# Side-chain changes in a minibinder against a fungal-type protein kinase domain-containing protein

The surface covered by the binder combined a largely basic stretch of helix, a short strand, and a loop bearing histidine, arginine and nonpolar side chains. It belonged to a fungal-type protein kinase domain-containing protein from Agaricomycetes, and the 90-residue minibinder met it mainly with strands and their connecting loops. Every binding outcome below was judged from predicted structures, so structures and outcomes alike were computed rather than measured.

Target sequence: MAEWPLHVTQSFNSAAASDPAGTDSSVLYGPYTRLLCNLFSFDGPYEVLPQYQIQGDSINVTTIFVIELQRRPVFWMEVNPSASFRFSSKRKEADSQMRKRVADMRVNLAIPVLHGVSAFGTRLCFYRYDARSQELTPHRILAHPTLVTEFAPTDNWNCDLLQADGAQRLKQVVEEVKEMCSQIQPLA

Starting binder sequence: MKERFKIKRGDIEFDIDIYYQDPKGEVFYAKARSSRGNVYEVGFFKDVGVLQVWNANDEEVAKIKVKNAEKLKTPEEVAEYIAKVLEKLE

Folding the sequences together gives this model.
């Protein structure tokens, strides 16, 4: 069932065992670095940029990875603690951060479509920004201004990296990214 | 319920996609595109008379108290009101 090299799968399993409460996404930094270097080979033209991100609340362990080609973003991933997934406020915050990242990166894109992934642990939501139409999916998670809403969609995070469907979907997205990158003219 | 509307305000046309409506017809989420190329995301909370708008840069560009919001009874009326608000942001 696992579609990854054994050392990648073992790395994720070891991280999960070291943090059974799932409250610290930093344990996933190593596993996701291994994963992204598997997907974007060291000897290729891509740079994997693990970026530490300090959020606006007092404790934020979101980990961000940006993939660049010729110093321009082509893909990114944000990793949140798996325990945070059950809270509507945390799903909404994760969505807001992904959308803010699109706003920051869209001014310097190398390819017409920017793909990204929001993760709670290994549970994935796929973001897609088309610069030509300025369309970003999935839709924004909105908060009711006066009611504490339990309604933030869980269905956006609908597959898991360590299951066949999540693995296949991530590989397909990465291959789409690489295909677009292969069509880029060299810098003068 | 999902509905799309094309609404003309003066010389500007808005393509408004109401992609979410709650069962009571009191909360509406929409995405809009103007003929000038601007893209907006909109939350209209009719139950409390609040309309919020974000631009393509993820900035909240409007938060408006909508007086008598309950009088907007159909998704088309909601879309027309959204277009009215968006016209001022153009």
């Amino acid at each position: 069932m696992a579609e990854w090299p054994l050392h990648v799968t073992q790395s994720f399993n070891s991280a999960a065992a070291s943090d059974p409460a799932g409250t610290d996404s930093s344990v996933l930094y190593g596993p996701y670095t291994r994963l992204l270097c598997n997907l974007f080979s060291f000897d290729g033209p891509y740079e994997v940029l693990p970026q530490y991100q300090i959020q606006g609340d007092s404790i934020n362990v979101t980990t961000i990875f940006v993939i660049e080609l010729q110093r321009r973003p082509v893909f990114w991933m944000e990793v949140n603690p798996s325990a945070s997934f059950r809270f509507s406020s945390k799903r909404k915050e994760a969505d807001s951060q992904m959308r803010k990242r699109v706003a920051d990166m869209r001014v310097n894109l190398a390819i017409p479509v920017l793909h990204g992934v929001s993760a709670f642990g290994t549970r994935l939501c796929f973001y897609r920004y088309d610069a030509r139409s300025q369309e970003l999916t999935p839709h924004r998670i909105l908060a009711h201004p006066t009611l504490v809403t339990e309604f933030a969609p869980t269905d956006n995070w609908n597959c898991d990296l360590l299951q066949a469907d999540g693995a296949q979907r991530l590989k397909q997205v990465v291959e789409e990214v690489k295909e677009m990158c292969s069509q880029i003219q060299p810098l003068a | 319920m999902k509905e799309r509307f094309k609404i003309k305000r003066g010389d500007i046309e808005f393509d408004i996609d109401i992609y979410y409506q709650d069962p009571k017809g009191e909360v509406f989420y929409a995405k809009a595109r103007s003929s000038r190329g601007n893209v907006y995301e909109v939350g209209f909370f009719k139950d409390v008379g609040v309309l919020q708008v974000w631009n393509a840069n993820d900035e909240e560009v409007a938060k408006i108290k909508v007086k008598n919001a309950e009088k907007l009874k159909t998704p088309e009326e909601v879309a027309e009101y959204i277009a009215k608000v968006l016209e001022k942001l153009e």

All changes were made in the binder. Each mutant was built on and compared with the template, meaning the best design up to that point.

## 1. D58->N

Binder D58, in a loop, packed against target R99 and formed a salt bridge with target R140. According to the model, D58->N likely enhanced binding, and the mutant became the template. Asparagine kept the packing and hydrogen-bonded to R140 instead. A neutral polar group evidently sufficed here, although the contacts did not explain the gain.

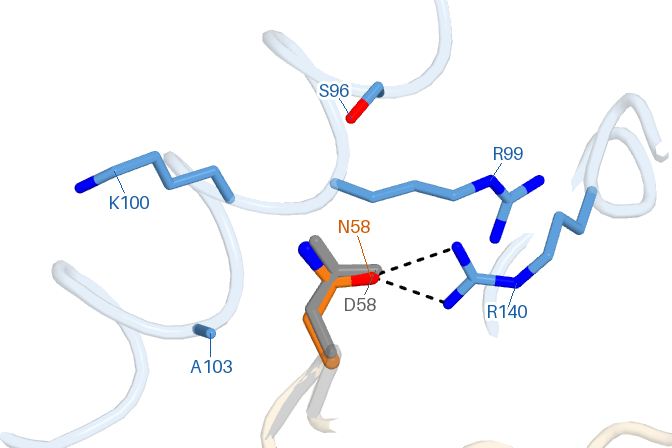
The D58->N change near target R99 and R140, with the old side chain in gray, the new one in orange and target residues in blue. Here and below, any dashes link polar atoms that lie close in one sampled model; the text goes by what most predictions agree on, which may be fewer bonds.

## 2. Y19->W + K31->F

Binder Y19, on strand 2, lay against target H139. Binder K31, on strand 3, also touched H139 and hydrogen-bonded to the backbone of target L136. The double mutant was predicted to perform better than the template, and both changes were carried forward. W19 stayed on H139, F31 packed against target E135, and binder R33 gained packing on target S133. Broader nonpolar contact may have outweighed the lost hydrogen bond, but neither change could be credited alone.

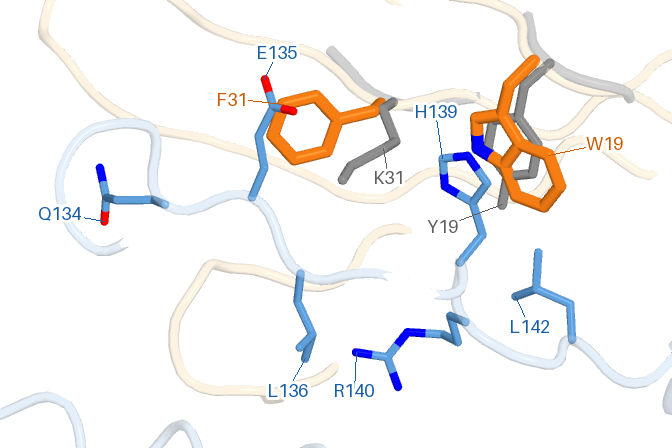
Y19->W + K31->F beside target E135, L136 and H139.

## 3. E41->D + D47->R

Binder E41, on strand 4, formed salt bridges with target R99 and R140, while the loop residue D47 packed against and hydrogen-bonded to target H144. The mutant's computed affinity was lower than the template's, and it was discarded. D41 preserved the salt bridges and binder Y29 gained a hydrogen bond to the backbone of target L142, but R47 found no stable partner. Losing the H144 contact was a plausible cause, though the shorter acid could also have contributed.

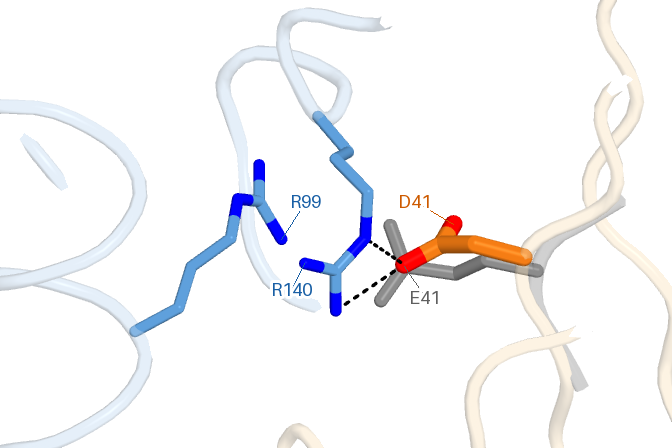
E41->D with target R99 and R140.

## 4. Y29->K

Binder Y29, on strand 3, rested on target L142 and F151. Y29->K was predicted to be roughly neutral for binding and was not kept. Lysine still touched L142 and formed a salt bridge with target E150, which perhaps compensated for the lost aromatic packing on F151.

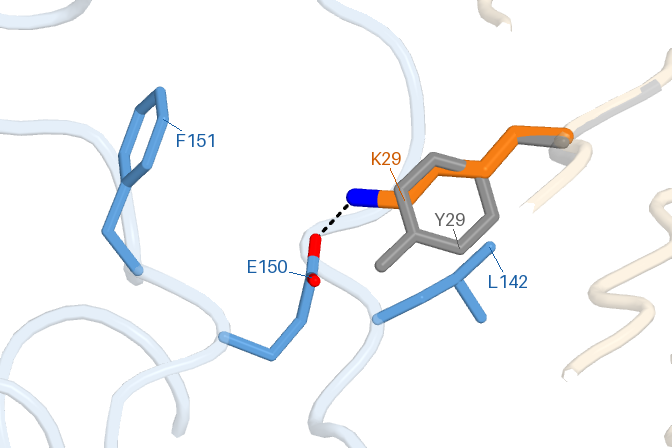
Y29->K among target L142, E150 and F151.

## 5. E41->Q

Besides pairing with target R99 and R140, binder E41 packed against the latter. The model indicated that E41->Q likely diminished binding sharply, so glutamate stayed. Glutamine retained the packing but neither salt bridge. Because the two side chains are nearly the same size, the result pointed to negative charge as the important property.

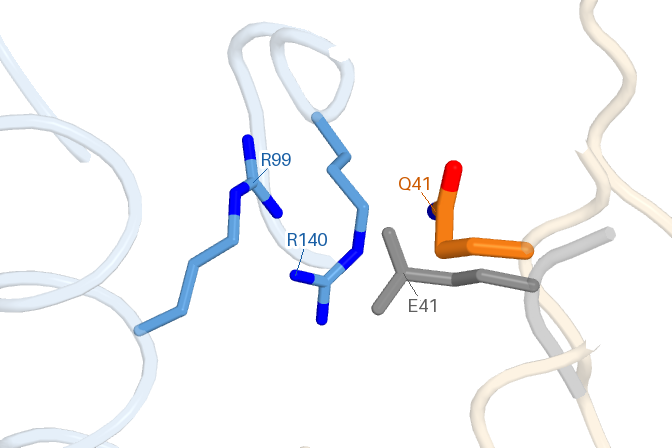
E41->Q next to target R99 and R140.

## 6. Q52->E

Binder Q52, on strand 5, only grazed target A143. The Q52->E form performed on a par with the template in the prediction and was set aside. Glutamate made no lasting target contact, suggesting that little had been lost and that the new charge had no partner.

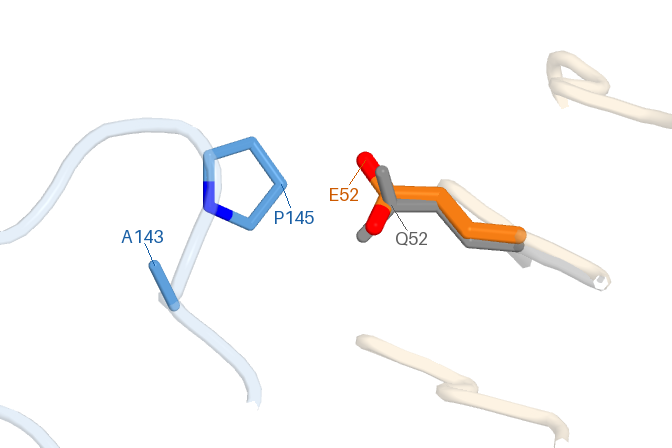
Q52->E near target A143 and P145.

## 7. A56->D

Binder A56, in a loop, made only glancing contact with target R106 and Q134. The predicted affinity of A56->D was far below the template's, and the change was rejected. Yet D56 packed against R106, formed a salt bridge and a backbone hydrogen bond with it, and hydrogen-bonded to Q134, while binder G37 lost its backbone hydrogen bond to Q134. These contacts did not account for so large a drop. Crowding, or the cost of stripping water from a carboxylate, may have been responsible.

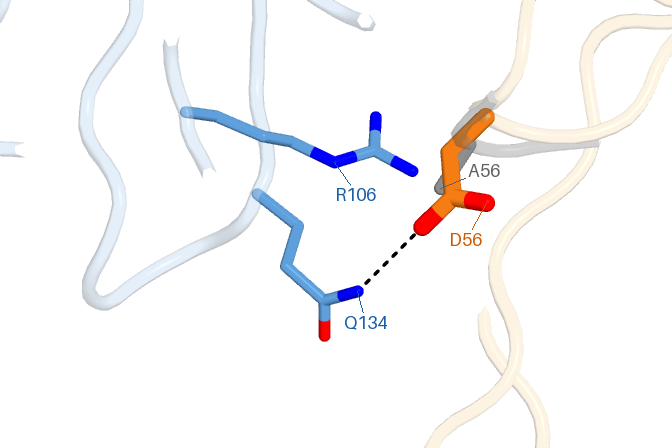
A56->D with target R106 and Q134.

## 8. W19->T

The large ring of binder W19 lay against target H139. W19->T was predicted to be beneficial for binding, and this mutant became the template. Threonine scarcely reached H139, but binder Y20 and Y29 now packed on that histidine, and binder V27 on target F151. The smaller side chain probably let its neighbours settle closer, offsetting the loss of the salt bridge from binder R33 to target E135 and of the hydrogen bond from binder G37 to target Q134.

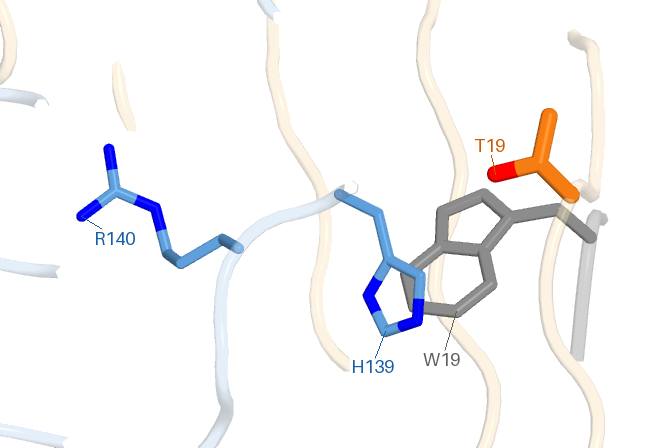
W19->T near target H139 and R140.

## 9. T19->W + Y81->E

Binder T19 just brushed target H139, and Y81, in the binder's helix, had no persistent target contact. From the model, the pair likely weakened binding, and neither change was retained. W19 returned to H139 and the salt bridge from binder R33 to target E135 reappeared, but the packing newly gained by binder Y20, V27 and Y29 vanished. This mirrored mutant 8 and implicated the tryptophan, although E81, still without a target partner, might have affected the fold.

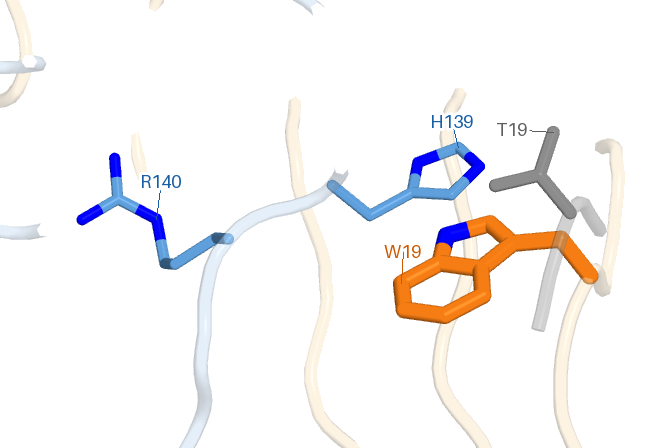
T19->W beside target H139 and R140.

## 10. A69->P

Binder A69 occupied a loop away from the target. The A69->P form was modelled as performing about as well as the template and was not adopted. Proline made no contact either, and the loop apparently tolerated its more restricted backbone.

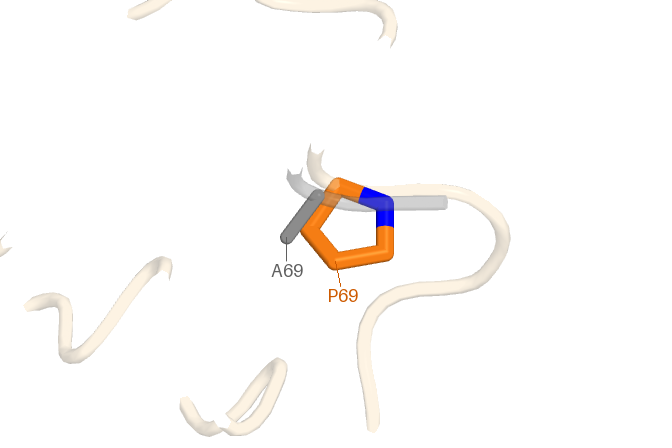
A69->P, with no target residue close enough to be drawn.

## 11. Q21->E

Binder Q21, on strand 2, did not engage the target. The computed affinity of Q21->E was about the same as the template's, so glutamine remained. The added carboxylate was presumably too far from the target's basic residues to matter.

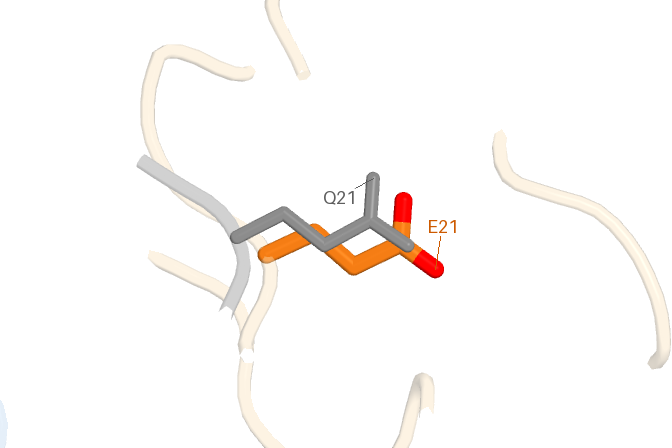
Q21->E, with no target residue within drawing range.

## 12. I12->V + P75->A

Neither binder I12, on strand 2, nor P75, in the helix, held a contact with the target. Together, I12->V + P75->A were predicted to be neutral for binding, and the template stood. Both new residues also lay outside the interface, which probably explained the result.

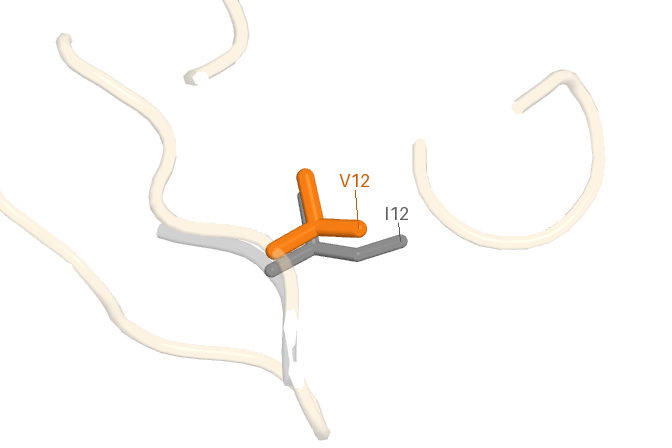
I12->V, with no target residue near enough to show.

## 13. P75->A

Binder P75, a helix residue clear of the target, was next changed alone. The model suggested that P75->A had essentially no effect on binding, and it was not kept. Alanine again touched no target residue, and the result made it unlikely that opposing effects had cancelled in mutant 12.

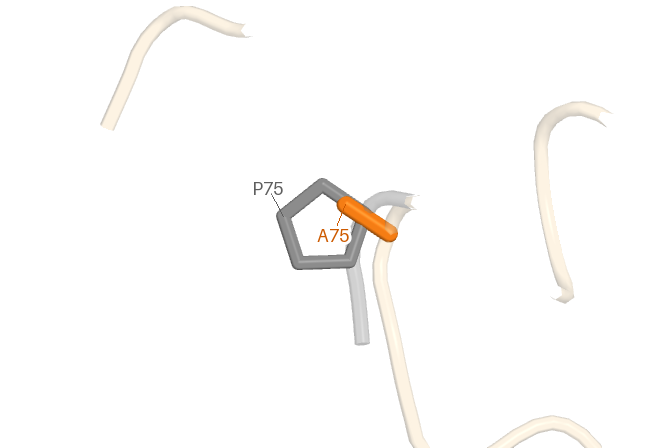
P75->A, with no target residue close enough to appear.

## 14. W54->F

Binder W54, on strand 5, packed against target R140 and L142. The W54->F form was predicted to perform worse than the template, so tryptophan was retained. Phenylalanine kept the R140 contact but lost L142, suggesting that the larger indole was needed to span both.

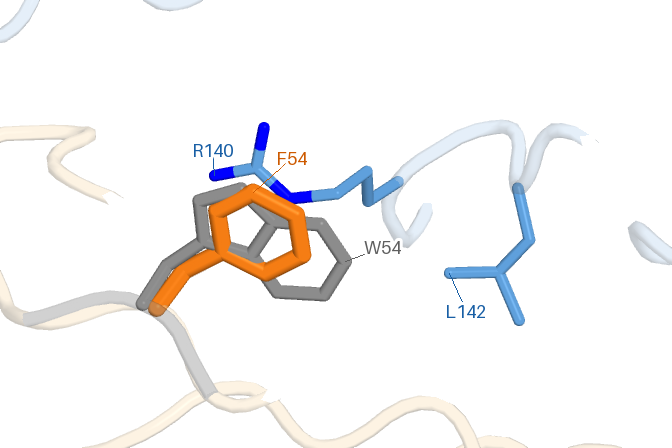
W54->F with target R140 and L142.

## 15. N58->D

Binder N58 packed on target R99 and hydrogen-bonded to target R140. The predicted affinity of N58->D matched the template's closely, and asparagine stayed. Aspartate kept the packing and restored the salt bridge with R140. The advantage seen in mutant 1 thus did not recur in this background, for reasons the contacts left unclear.

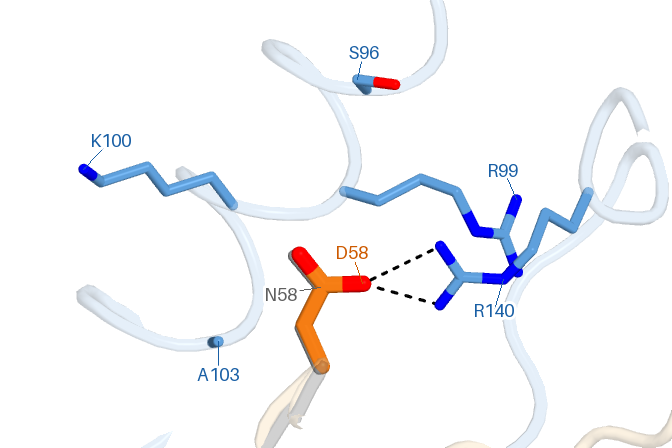
N58->D near target R99 and R140.

## 16. E41->K

Binder E41 still bridged target R99 and R140. E41->K was predicted to be severely detrimental to binding and was discarded. The model could not place this mutant reliably on the target. A positive charge facing these arginines would be expected to repel them, consistent with the need for an acid inferred from mutant 5.

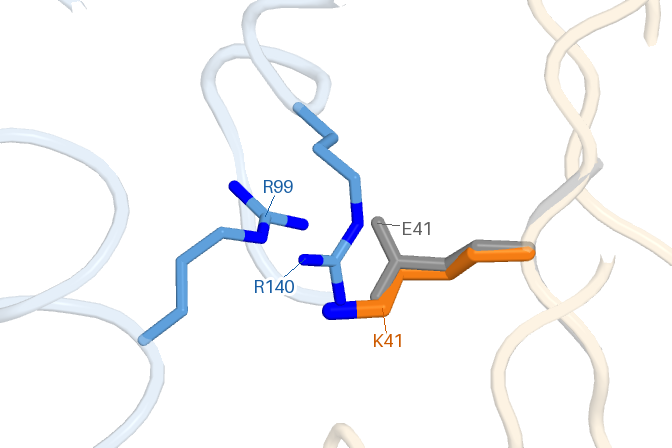
E41->K laid onto the template's pose, with target R99 and R140.

## What the target wants from a binder

The best design was mutant 8, which differed from the start by Y19->T + K31->F + D58->N. It had a confidently modelled interface and was predicted to bind far better than the starting design.

Final binder sequence: MKERFKIKRGDIEFDIDITYQDPKGEVFYAFARSSRGNVYEVGFFKDVGVLQVWNANNEEVAKIKVKNAEKLKTPEEVAEYIAKVLEKLE

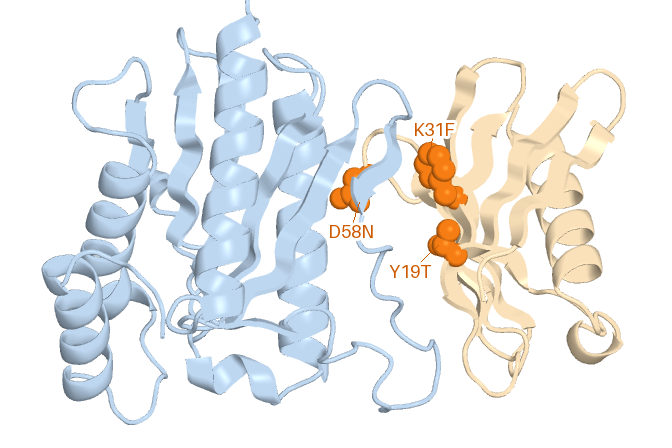
The whole final complex, with the target in pale blue, the binder in pale orange and side chains that differ from the start as orange spheres.

Above all, the predictions favored an acid at binder position 41, facing target R99 and R140. They also favored tryptophan at 54, across target R140 and L142, and threonine over tryptophan at 19, apparently leaving room for binder Y20 and Y29 on target H139. Position 58 accepted asparagine or aspartate, and position 29 tyrosine or lysine. Phenylalanine at 31 and aspartate at 47, the latter against target H144, were supported only by paired changes. Binder F45, V48 and V50 together covered target L142 to P145 but were never varied.

The predictions argued against glutamine or lysine at 41, phenylalanine at 54, and aspartate in place of the small alanine at 56, despite its salt bridge to target R106. Changes at binder positions with little or no target contact brought no predicted gain.